The target is small ribosomal subunit protein bS6.

Target sequence: MNCYEHTFIAKQDLSESQNQKLIDKYENIINKNLGKVLKTEKWGLRNLAYKIKNNRKGFYFHIKFEGVGKTVEELEGAENIDEILLRFLTVKVKKHDLDINYFEKKDDYKP

Starting antibody Fv, with heavy (H:) and light (L:) chains each numbered sequentially: VH: QVQLVQSGAEVKKPGASVKVSCKAFGYTFTKYGIHWVRQAPGQGLEWVGWIGPDDGEANYAQKFQGRVTMTRDTSISTAYMELSRLRSDDTAVYYCARERNKSFILAIWGQGTMVTVSS VL: DIQMTQSPSSVSASVGDRVTIACRASESFIGAVNWYQQRPGKAPQLLIYATSTLHSGVPSRFSGSGSGTDFTLTINSLQPEDFATYYCQQGFDPPITFGGGTKLEIK

Predicted structure:
């Protein structure tokens, strides 16, 4: 089992219900494909540096999980064809830190 | 086999325009973005811009805004980059590259097209 | 824009040596670093993506690591075919930026 951190960005015009359905979808894909979701973070609606598919903003999500290469293949395969998703990236890390919130540490929108 | 094949070398005079083509093989063309990256002789890599998947929306590096146009013809799986008002410092090899997926990992590269701008 | 600074700009090494190339971002960012190898007269080729994942067909003597602003490419036991220029790249979203390159030459 490897530690992975996954960030994905969805279209700006999703409702909270649609956002939650999106999270449930991808958590289920991870859990069904030899993976285990440890933590999912909603980073909220944020500006994009460049407009993508006529979106100037996007909803950011972050999933910390354990799995294998197949877990990542199935996750990214589903995301690649999902019209709601604008971008995603999976990074293999040595160890998760479940006590750190990226925005508390980065403080990207709090000067 | 996934590959990108670019048009041949071009020699242009300052003030002219150049249009480089990039034909894709072996995958569903509209499902991946195409990036353009240039390399002046003896220099590093410089991102020029990108034409995105699905609707083919183009985005350009600020340096090239107003001089570059990126388009595609999905019926022949071909992307284009047109650079206008050429000057001598536009002399470079221009590469097209396909992203791996919806992350900007440039997995497949064309062979490059040399564009020479001289008087 | 996030600027990527590579060091050294060139390095001379012998077959069998271990070489480490550094890439530093001007600020922390969401995302990872990709590495490309460019042999003379050829297009760049993807070597490592998402900081530490080897691209298909890349020998295990290559490795990548890093976090925050500091990233490295390591080549264990250099082979003759490894003498090339190496570029790092960041870009979870545009604009993507490349490091200035590191030319690895035979000593």
């Amino acid at each position: 089992m490897n530690c992975y951190e996954h960030t994905f960005i969805a279209k700006q015009d999703l409702s909270e219900s649609q956002n939650q359905k999106l999270i449930d979808k991808y958590e289920n894909i991870i859990n069904k494909n030899l993976g285990k979701v440890l933590k999912t973070e909603k980073w909220g609606l944020r500006n994009l540096a460049y407009k993508i598919k006529n979106n100037r903003k996007g909803f950011y999500f972050h999933i910390k999980f354990e799995g294998v290469g197949k877990t990542v293949e199935e996750l990214e395969g589903a995301e690649n064809i999902d019209e709601i998703l604008l971008r995603f990236l999976t990074v293999k890390v040595k160890k998760h830190d479940l006590d750190i919130n990226y925005f508390e540490k980065k403080d990207d929108y709090k000067p | 086999q996934v590959q990108l094949v670019q048009s041949g070398a071009e020699v242009k005079k300052p003030g002219a325009s150049v249009k480089v083509s990039c034909k894709a093989f072996g995958y569903t063309f509209t499902k991946y973005g195409i990036h353009w990256v240039r390399q002046a002789p003896g220099q590093g890599l410089e991102w020029v811009g990108w034409i995105g998947p699905d609707d083919g929306e183009a985005n350009y590096a600020q340096k090239f805004q107003g001089r570059v146009t990126m388009t595609r013809d999905t019926s022949i799986s071909t992307a284009y980059m047109e650079l206008s008002r050429l000057r001598s410092d536009d002399t470079a090899v221009y590469y097209c590259a396909r992203e791996r997926n919806k992350s900007f990992i440039l997995a497949i590269w064309g062979q490059g097209t040399m564009v020479t701008v001289s008087s | 824009d996030i600027q990527m600074t590579q060091s050294p700009s060139s390095v001379s090494a012998s077959v069998g040596d271990r070489v480490t190339i550094a890439c530093r971002a001007s600020e922390s960012f969401i995302g990872a670093v990709n590495w490309y190898q460019q042999r003379p007269g050829k297009a760049p080729q993807l070597l490592i993506y998402a900081t530490s994942t080897l691209h298909s067909g890349v020998p295990s003597r290559f490795s990548g690591s890093g976090s925050g602003t500091d990233f490295t490419l390591t080549i264990n036991s250099l082979q003759p075919e490894d003498f090339a220029t190496y570029y790092c790249q960041q870009g979870f979203d545009p604009p993507i930026t490349f490091g200035g390159g590191t030319k690895l030459e035979i000593k």

Every structure and every effect on binding described here comes from computation, with outcomes judged by an interface score rather than an experiment.

What does L:A50W do in CDR-L2, where the small alanine only grazes the target's Leu89, Thr90 and Val91?

Result: Predicted binding is about the same, and the mutation is not kept. The tryptophan lies against target Glu76, Phe88, Leu89 and Thr90, but H:Asn101 loses its packing on Phe88, which may offset the gain.

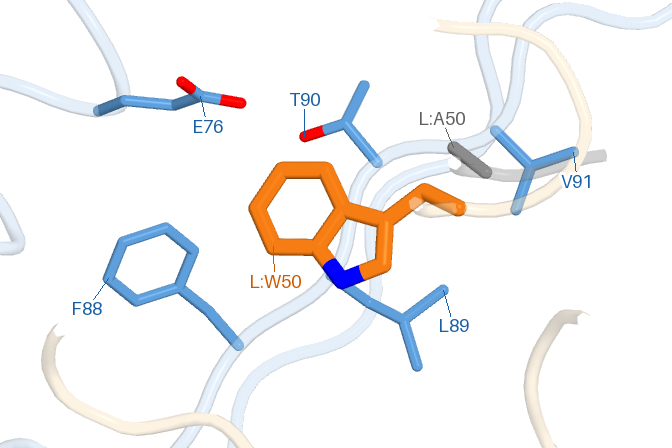
L:A50W beside target Glu76 and Phe88 to Val91, with the old side chain gray, the new one orange and target residues blue. These views use one predicted model apiece and draw its polar contacts as dashes; the description keeps to bonds found in a majority of the models.

In CDR-L1, L:Gly31 hardly reaches target Leu89. Does giving it a side chain with L:G31H matter?

Result: The score is essentially unmoved, so the start stays. The histidine meets target Tyr102, a contact that apparently adds little.

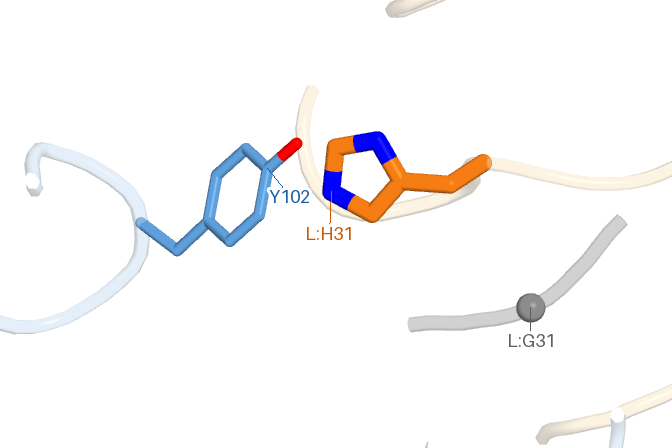
L:G31H near target Tyr102, with the old binder laid onto the new pose.

H:Asp54 forms a salt bridge with target Lys53, and L:Pro95 rests on target Tyr50. How does H:D54Y/L:P95I fare?

Result: This candidate is expected to bind about as well as the start and is set aside. Each new side chain packs against the same partner as before, perhaps making up for the lost salt bridge.

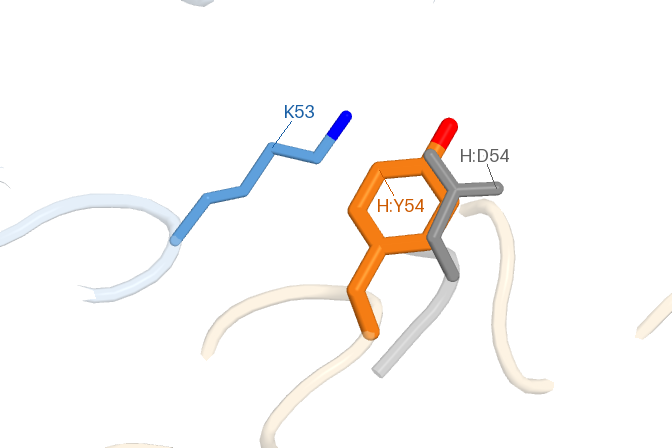
H:D54Y beside target Lys53.

What about H:D55Y/L:D93E, given that H:Asp55 brushes target Lys53 and L:Asp93 pairs with the charge of target Arg87?

Result: Predicted binding holds level, and neither mutation is kept. The tyrosine settles against Lys53, while the longer glutamate gives up the salt bridge. The effects may cancel, or both may be small.

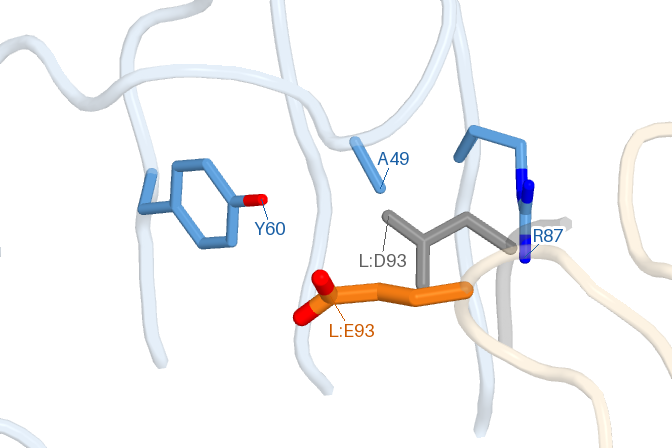
L:D93E with target Ala49, Tyr60 and Arg87.

In CDR-L3, L:Phe92 covers target Thr7, Ile9, Phe88 and Leu89, and its backbone hydrogen-bonds to Arg87. What follows from L:F92N/L:P95N, which also replaces the proline on target Tyr50?

Result: The candidate is predicted to bind more weakly and is dropped. L:Asn92 has no lasting contact, and L:Asn95 only skims target Ala49. Small polar amides probably suit these largely nonpolar surfaces poorly, though their separate effects are unknown.

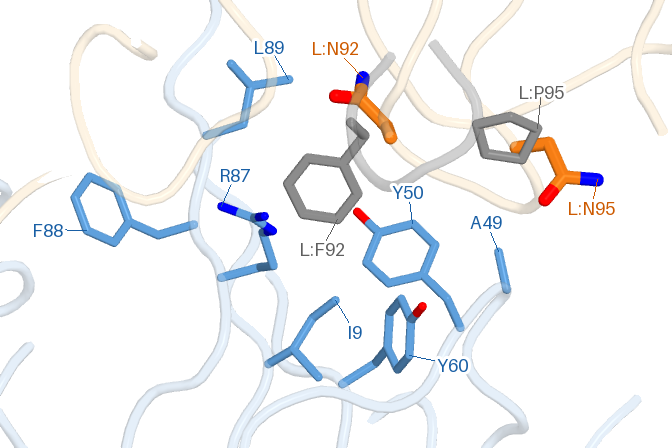
L:F92N/L:P95N with target Ile9, Tyr50, Arg87, Phe88 and Leu89.

H:W50S/L:F92Y adds a hydroxyl to that same phenylalanine and shrinks a tryptophan lightly touching target Ile52 and Arg87. What would you expect?

Result: It is a poorer predicted binder than the start. Of the strand patch, L:Tyr92 retains only Leu89, while H:Ser50 just reaches target Tyr50. The hydroxyl may be hard to bury, but the serine could also contribute.

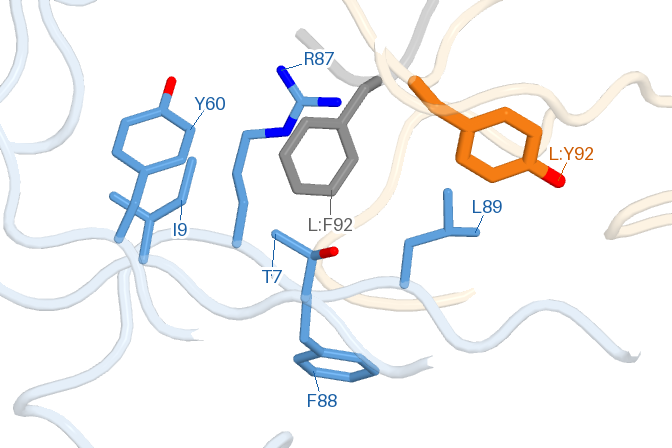
L:F92Y with target Thr7, Ile9, Phe88 and Leu89.

H:Asn59 lies on target Tyr50 and hydrogen-bonds to the Lys51 backbone, while L:Ile30 leans on target Trp43. Where does H:N59Q/L:I30E land?

Result: It is inferior to the start by the score. The glutamine preserves the asparagine's contacts, whereas the glutamate leaves Trp43 for target Phe103. Losing hydrophobic cover on Trp43 is a plausible cause, though it is not tested alone.

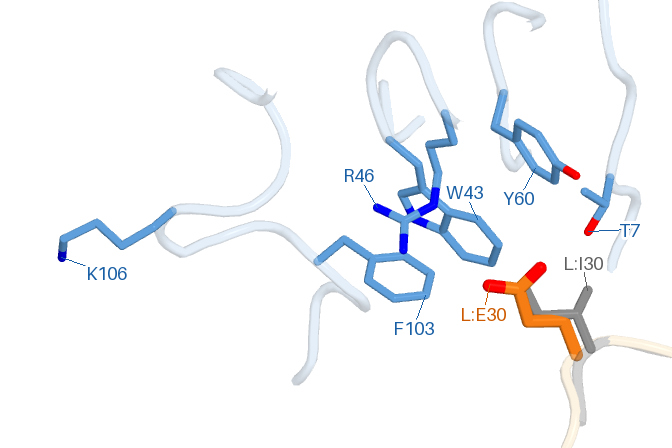
L:I30E with target Trp43 and Phe103.

Suppose H:Trp50, with its slight hold on target Ile52 and Arg87, changes on its own. What does H:W50E do?

Result: No real change in binding is predicted, and the tryptophan stays. Glutamate finds no steady partner, suggesting that the large ring contributes little here. That also points toward L:F92Y as the cost in the earlier pair.

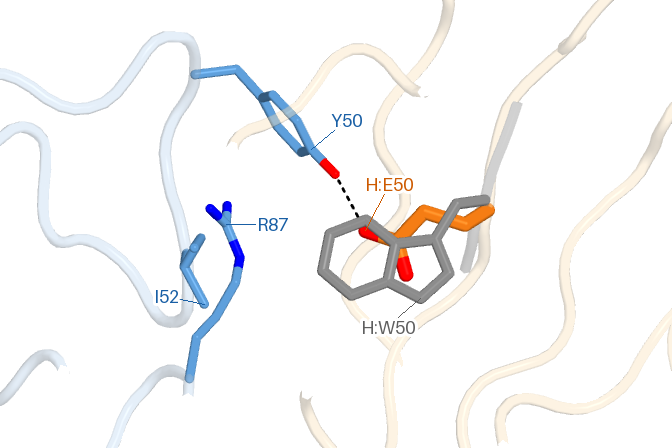
H:W50E near target Tyr50, Ile52 and Arg87.

L:Phe29 makes only glancing contact with target Lys106. How does the complex respond to L:F29Q?

Result: The candidate scores much like the start and is not adopted. Glutamine makes no persistent contact, but there was seemingly little to lose.

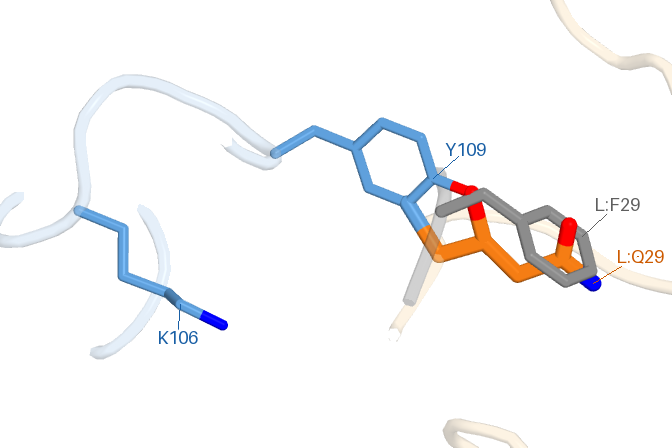
L:F29Q near target Lys106 and Tyr109.

What happens with L:G31F/L:P95L, which replaces the glycine near target Leu89 and the proline on target Tyr50?

Result: This candidate is predicted to bind more tightly and becomes the best design so far. L:Phe31 packs against target Thr7 and Trp43, taking over the latter from L:Ile30. L:Leu95 holds Tyr50, now joined by H:Trp47. Fuller hydrophobic cover of the target's aromatic rings probably helps, although neither mutation is isolated.

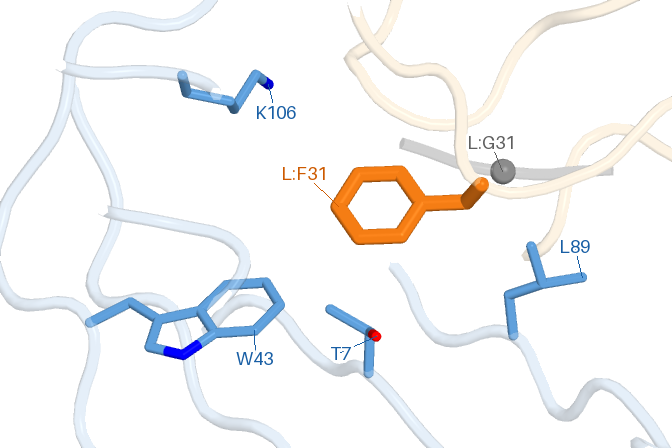
L:G31F with target Thr7, Trp43, Leu89 and Lys106.

With L:Leu95 now against target Tyr50, does shortening it through L:L95V make a difference?

Result: Expected binding is comparable, so leucine remains. Valine still reaches Tyr50, suggesting that this site accepts aliphatic side chains of different sizes.

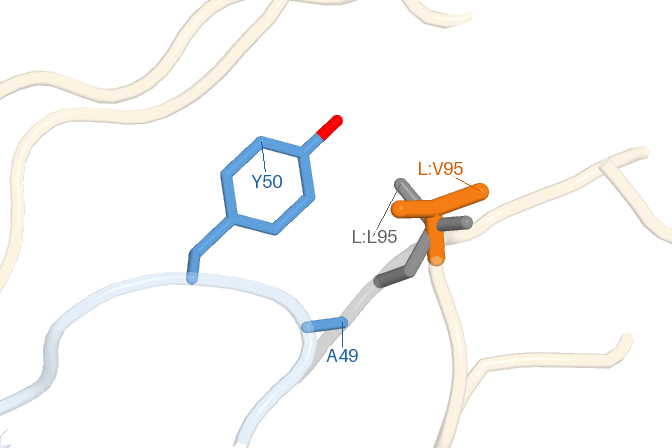
L:L95V beside target Ala49 and Tyr50.

And what of valine in L:F92V, replacing the ring that spans target Thr7, Ile9, Arg87, Phe88 and Leu89?

Result: The mutation is predicted to destabilize the complex and is discarded. Valine keeps no steady contact with the target. It is hydrophobic, but probably too short to reach across these strands.

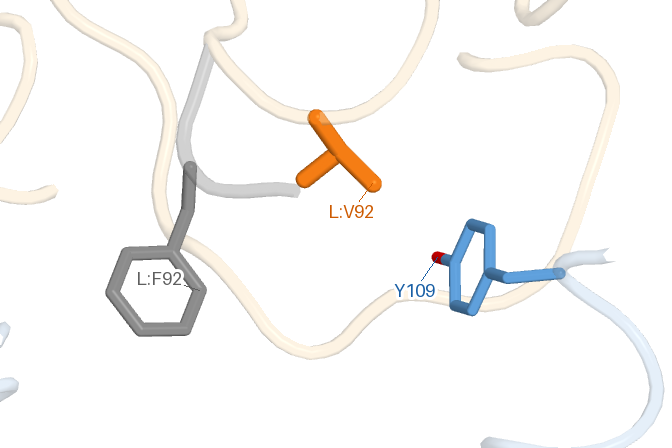
L:F92V with target Tyr109, the old binder laid onto the new pose.

In the best design so far, H:Glu57 hydrogen-bonds to the backbone of target Asn54, and the L:Gly91 backbone bonds to target Arg87. What comes of H:E57K/L:G91E?

Result: A weaker binder is expected, and the pair is not kept. Both hydrogen bonds disappear, with the lysine merely brushing Asn54 and the new glutamate lying on target Leu89. Positive charge by a lysine-rich loop, or negative charge against a hydrocarbon, could each be costly.

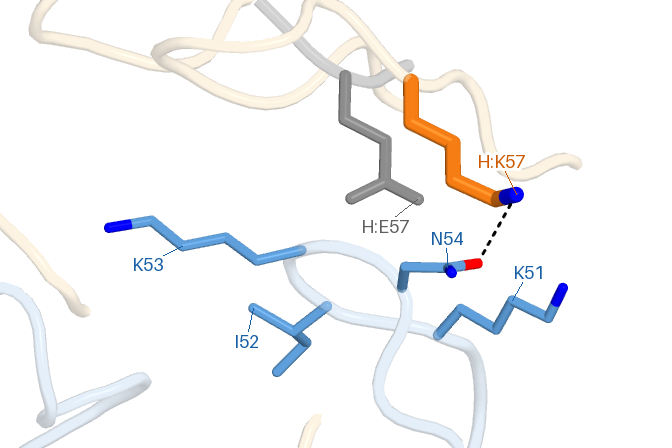
H:E57K beside the target loop from Lys51 to Asn54.

L:Pro94 now sits at the edge of contact with target Ala49 and Arg87. What does removing its ring with L:P94G do?

Result: The candidate is superior by the score and becomes the best design so far. Glycine only grazes target Ala49 and Tyr50, so its own contacts do not explain this. Elsewhere, H:Phe104 shifts from target Arg87 to Leu89, and L:Phe31 gains target Phe103. A more flexible loop may let its neighbors settle differently.

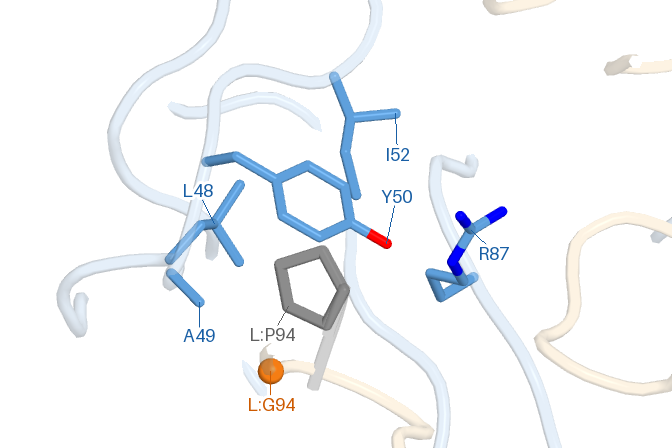
L:P94G near target Ala49, Tyr50 and Arg87.

L:Phe92 still rests on target Thr7, Ile9 and Arg87 to Leu89. How does leucine, larger than valine, do in L:F92L?

Result: Binding is predicted to be weaker, so phenylalanine stays. Leucine touches Arg87, Phe88 and Leu89 only faintly. Taken together, the variants here suggest a need for a broad, flat, wholly nonpolar ring.

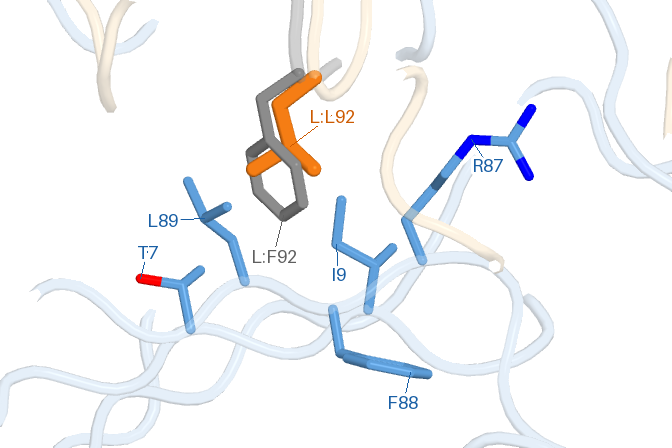
L:F92L with target Thr7, Ile9 and Arg87 to Leu89.

H:Asp54 forms its salt bridge with target Lys53 but also lies near the like charge of target Glu83. What if H:D54R reverses the charge?

Result: Predicted affinity is about unchanged, and aspartate is retained. Arginine pairs with Glu83 instead of Lys53, apparently an even trade.

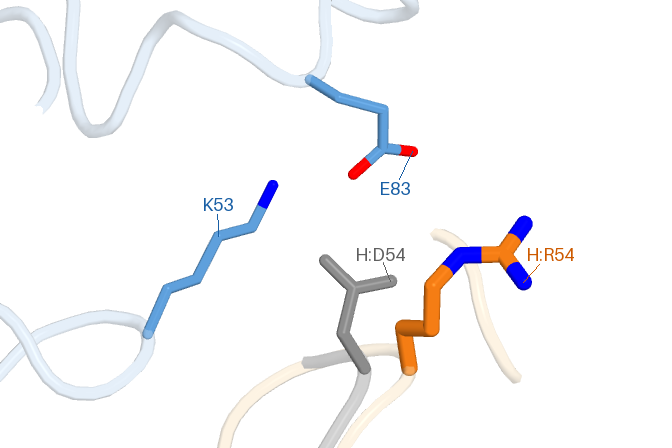
H:D54R with target Lys53 and Glu83.

H:Gly52 in CDR-H2 has no steady partner, and H:Phe104 in CDR-H3 lies against target Leu89. Where does H:G52D/H:F104Q lead?

Result: The pair is predicted to stabilize the complex and is carried forward. H:Asp52 makes a salt bridge with target Lys53, and H:Lys102 no longer sits close to that like charge. H:Gln104 hydrogen-bonds to target Tyr50 and Arg87, and H:Trp50 also bonds to Tyr50. Matching these polar groups probably outweighs the lost packing, though the credit cannot be divided between the mutations.

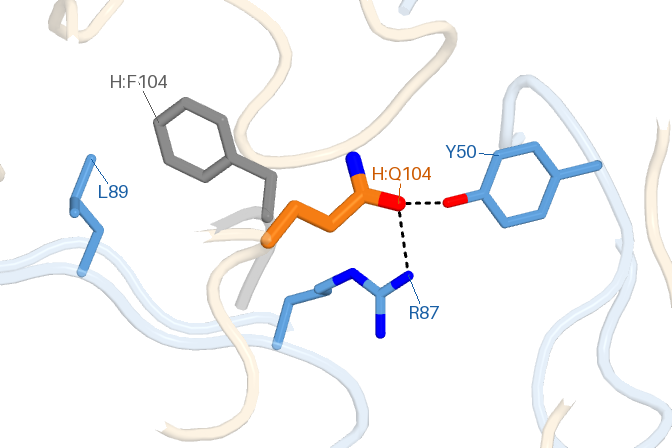
H:F104Q with target Tyr50, Arg87 and Leu89.

L:Phe29 now rests on target Tyr102, and L:Phe31 on target Thr7, Trp43 and Tyr109. What is the effect of L:F29I/L:F31E?

Result: This is a poorer predicted binder than the best design so far. Neither new residue holds a contact, and L:Asp93 loses its packing on target Tyr109 and Pro111. Lost aromatic packing is the likely cause. Position 29 tolerated glutamine earlier, but it was hardly engaged then, so either mutation could matter.

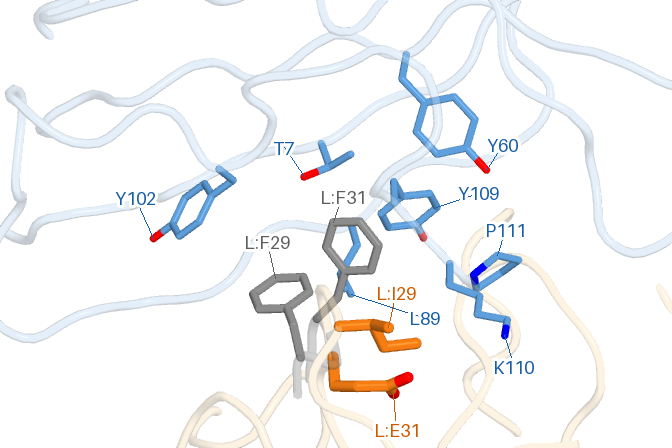
L:F29I/L:F31E with target Thr7, Tyr102, Tyr109 and Pro111.

The best design overall carries H:G52D/H:F104Q/L:G31F/L:P94G/L:P95L and is predicted to bind far more tightly than the start, with a confidently modelled interface.

Final sequence: VH: QVQLVQSGAEVKKPGASVKVSCKAFGYTFTKYGIHWVRQAPGQGLEWVGWIDPDDGEANYAQKFQGRVTMTRDTSISTAYMELSRLRSDDTAVYYCARERNKSQILAIWGQGTMVTVSS VL: DIQMTQSPSSVSASVGDRVTIACRASESFIFAVNWYQQRPGKAPQLLIYATSTLHSGVPSRFSGSGSGTDFTLTINSLQPEDFATYYCQQGFDGLITFGGGTKLEIK

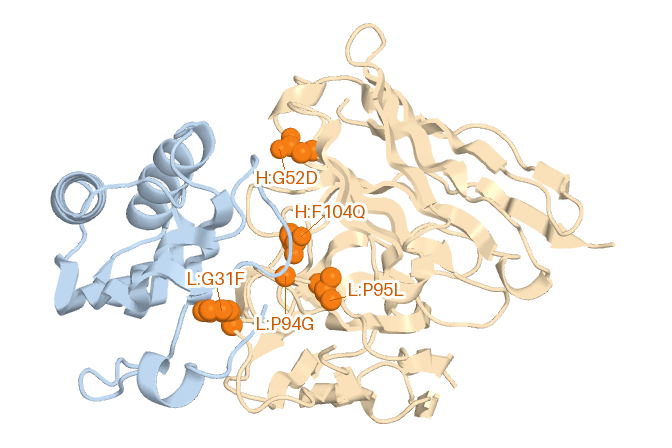
The whole final complex, with the target pale blue, the binder pale orange and side chains that differ from the start as orange spheres.

So what does bS6 want from a binder? On the light chain, the predictions favor nonpolar cover: L:Phe92 across target Thr7, Ile9 and Arg87 to Leu89, L:Phe31 against Thr7 and Trp43, and leucine or valine at position 95 on Tyr50. Glycine is preferred to proline at position 94.

On the heavy chain, they favor polar partners. The acidic H:Asp52, H:Asp54 and H:Glu57 face target Lys51 and Lys53, although position 54 is tolerant, and H:Gln104 links target Tyr50 and Arg87. H:Arg100 pairs with target Glu76, and H:Lys102 bonds to the target backbone at Glu79, Asp82 and Leu85, but neither is varied here, so their importance is inferred from the model alone.

Above all, the predictions argue against a smaller or more polar residue in place of L:Phe92. More tentatively, since these mutations come in pairs, they disfavor glutamate at light-chain positions 30, 31 and 91, near the target's nonpolar surface, and lysine at heavy-chain position 57, beside its positively charged loop.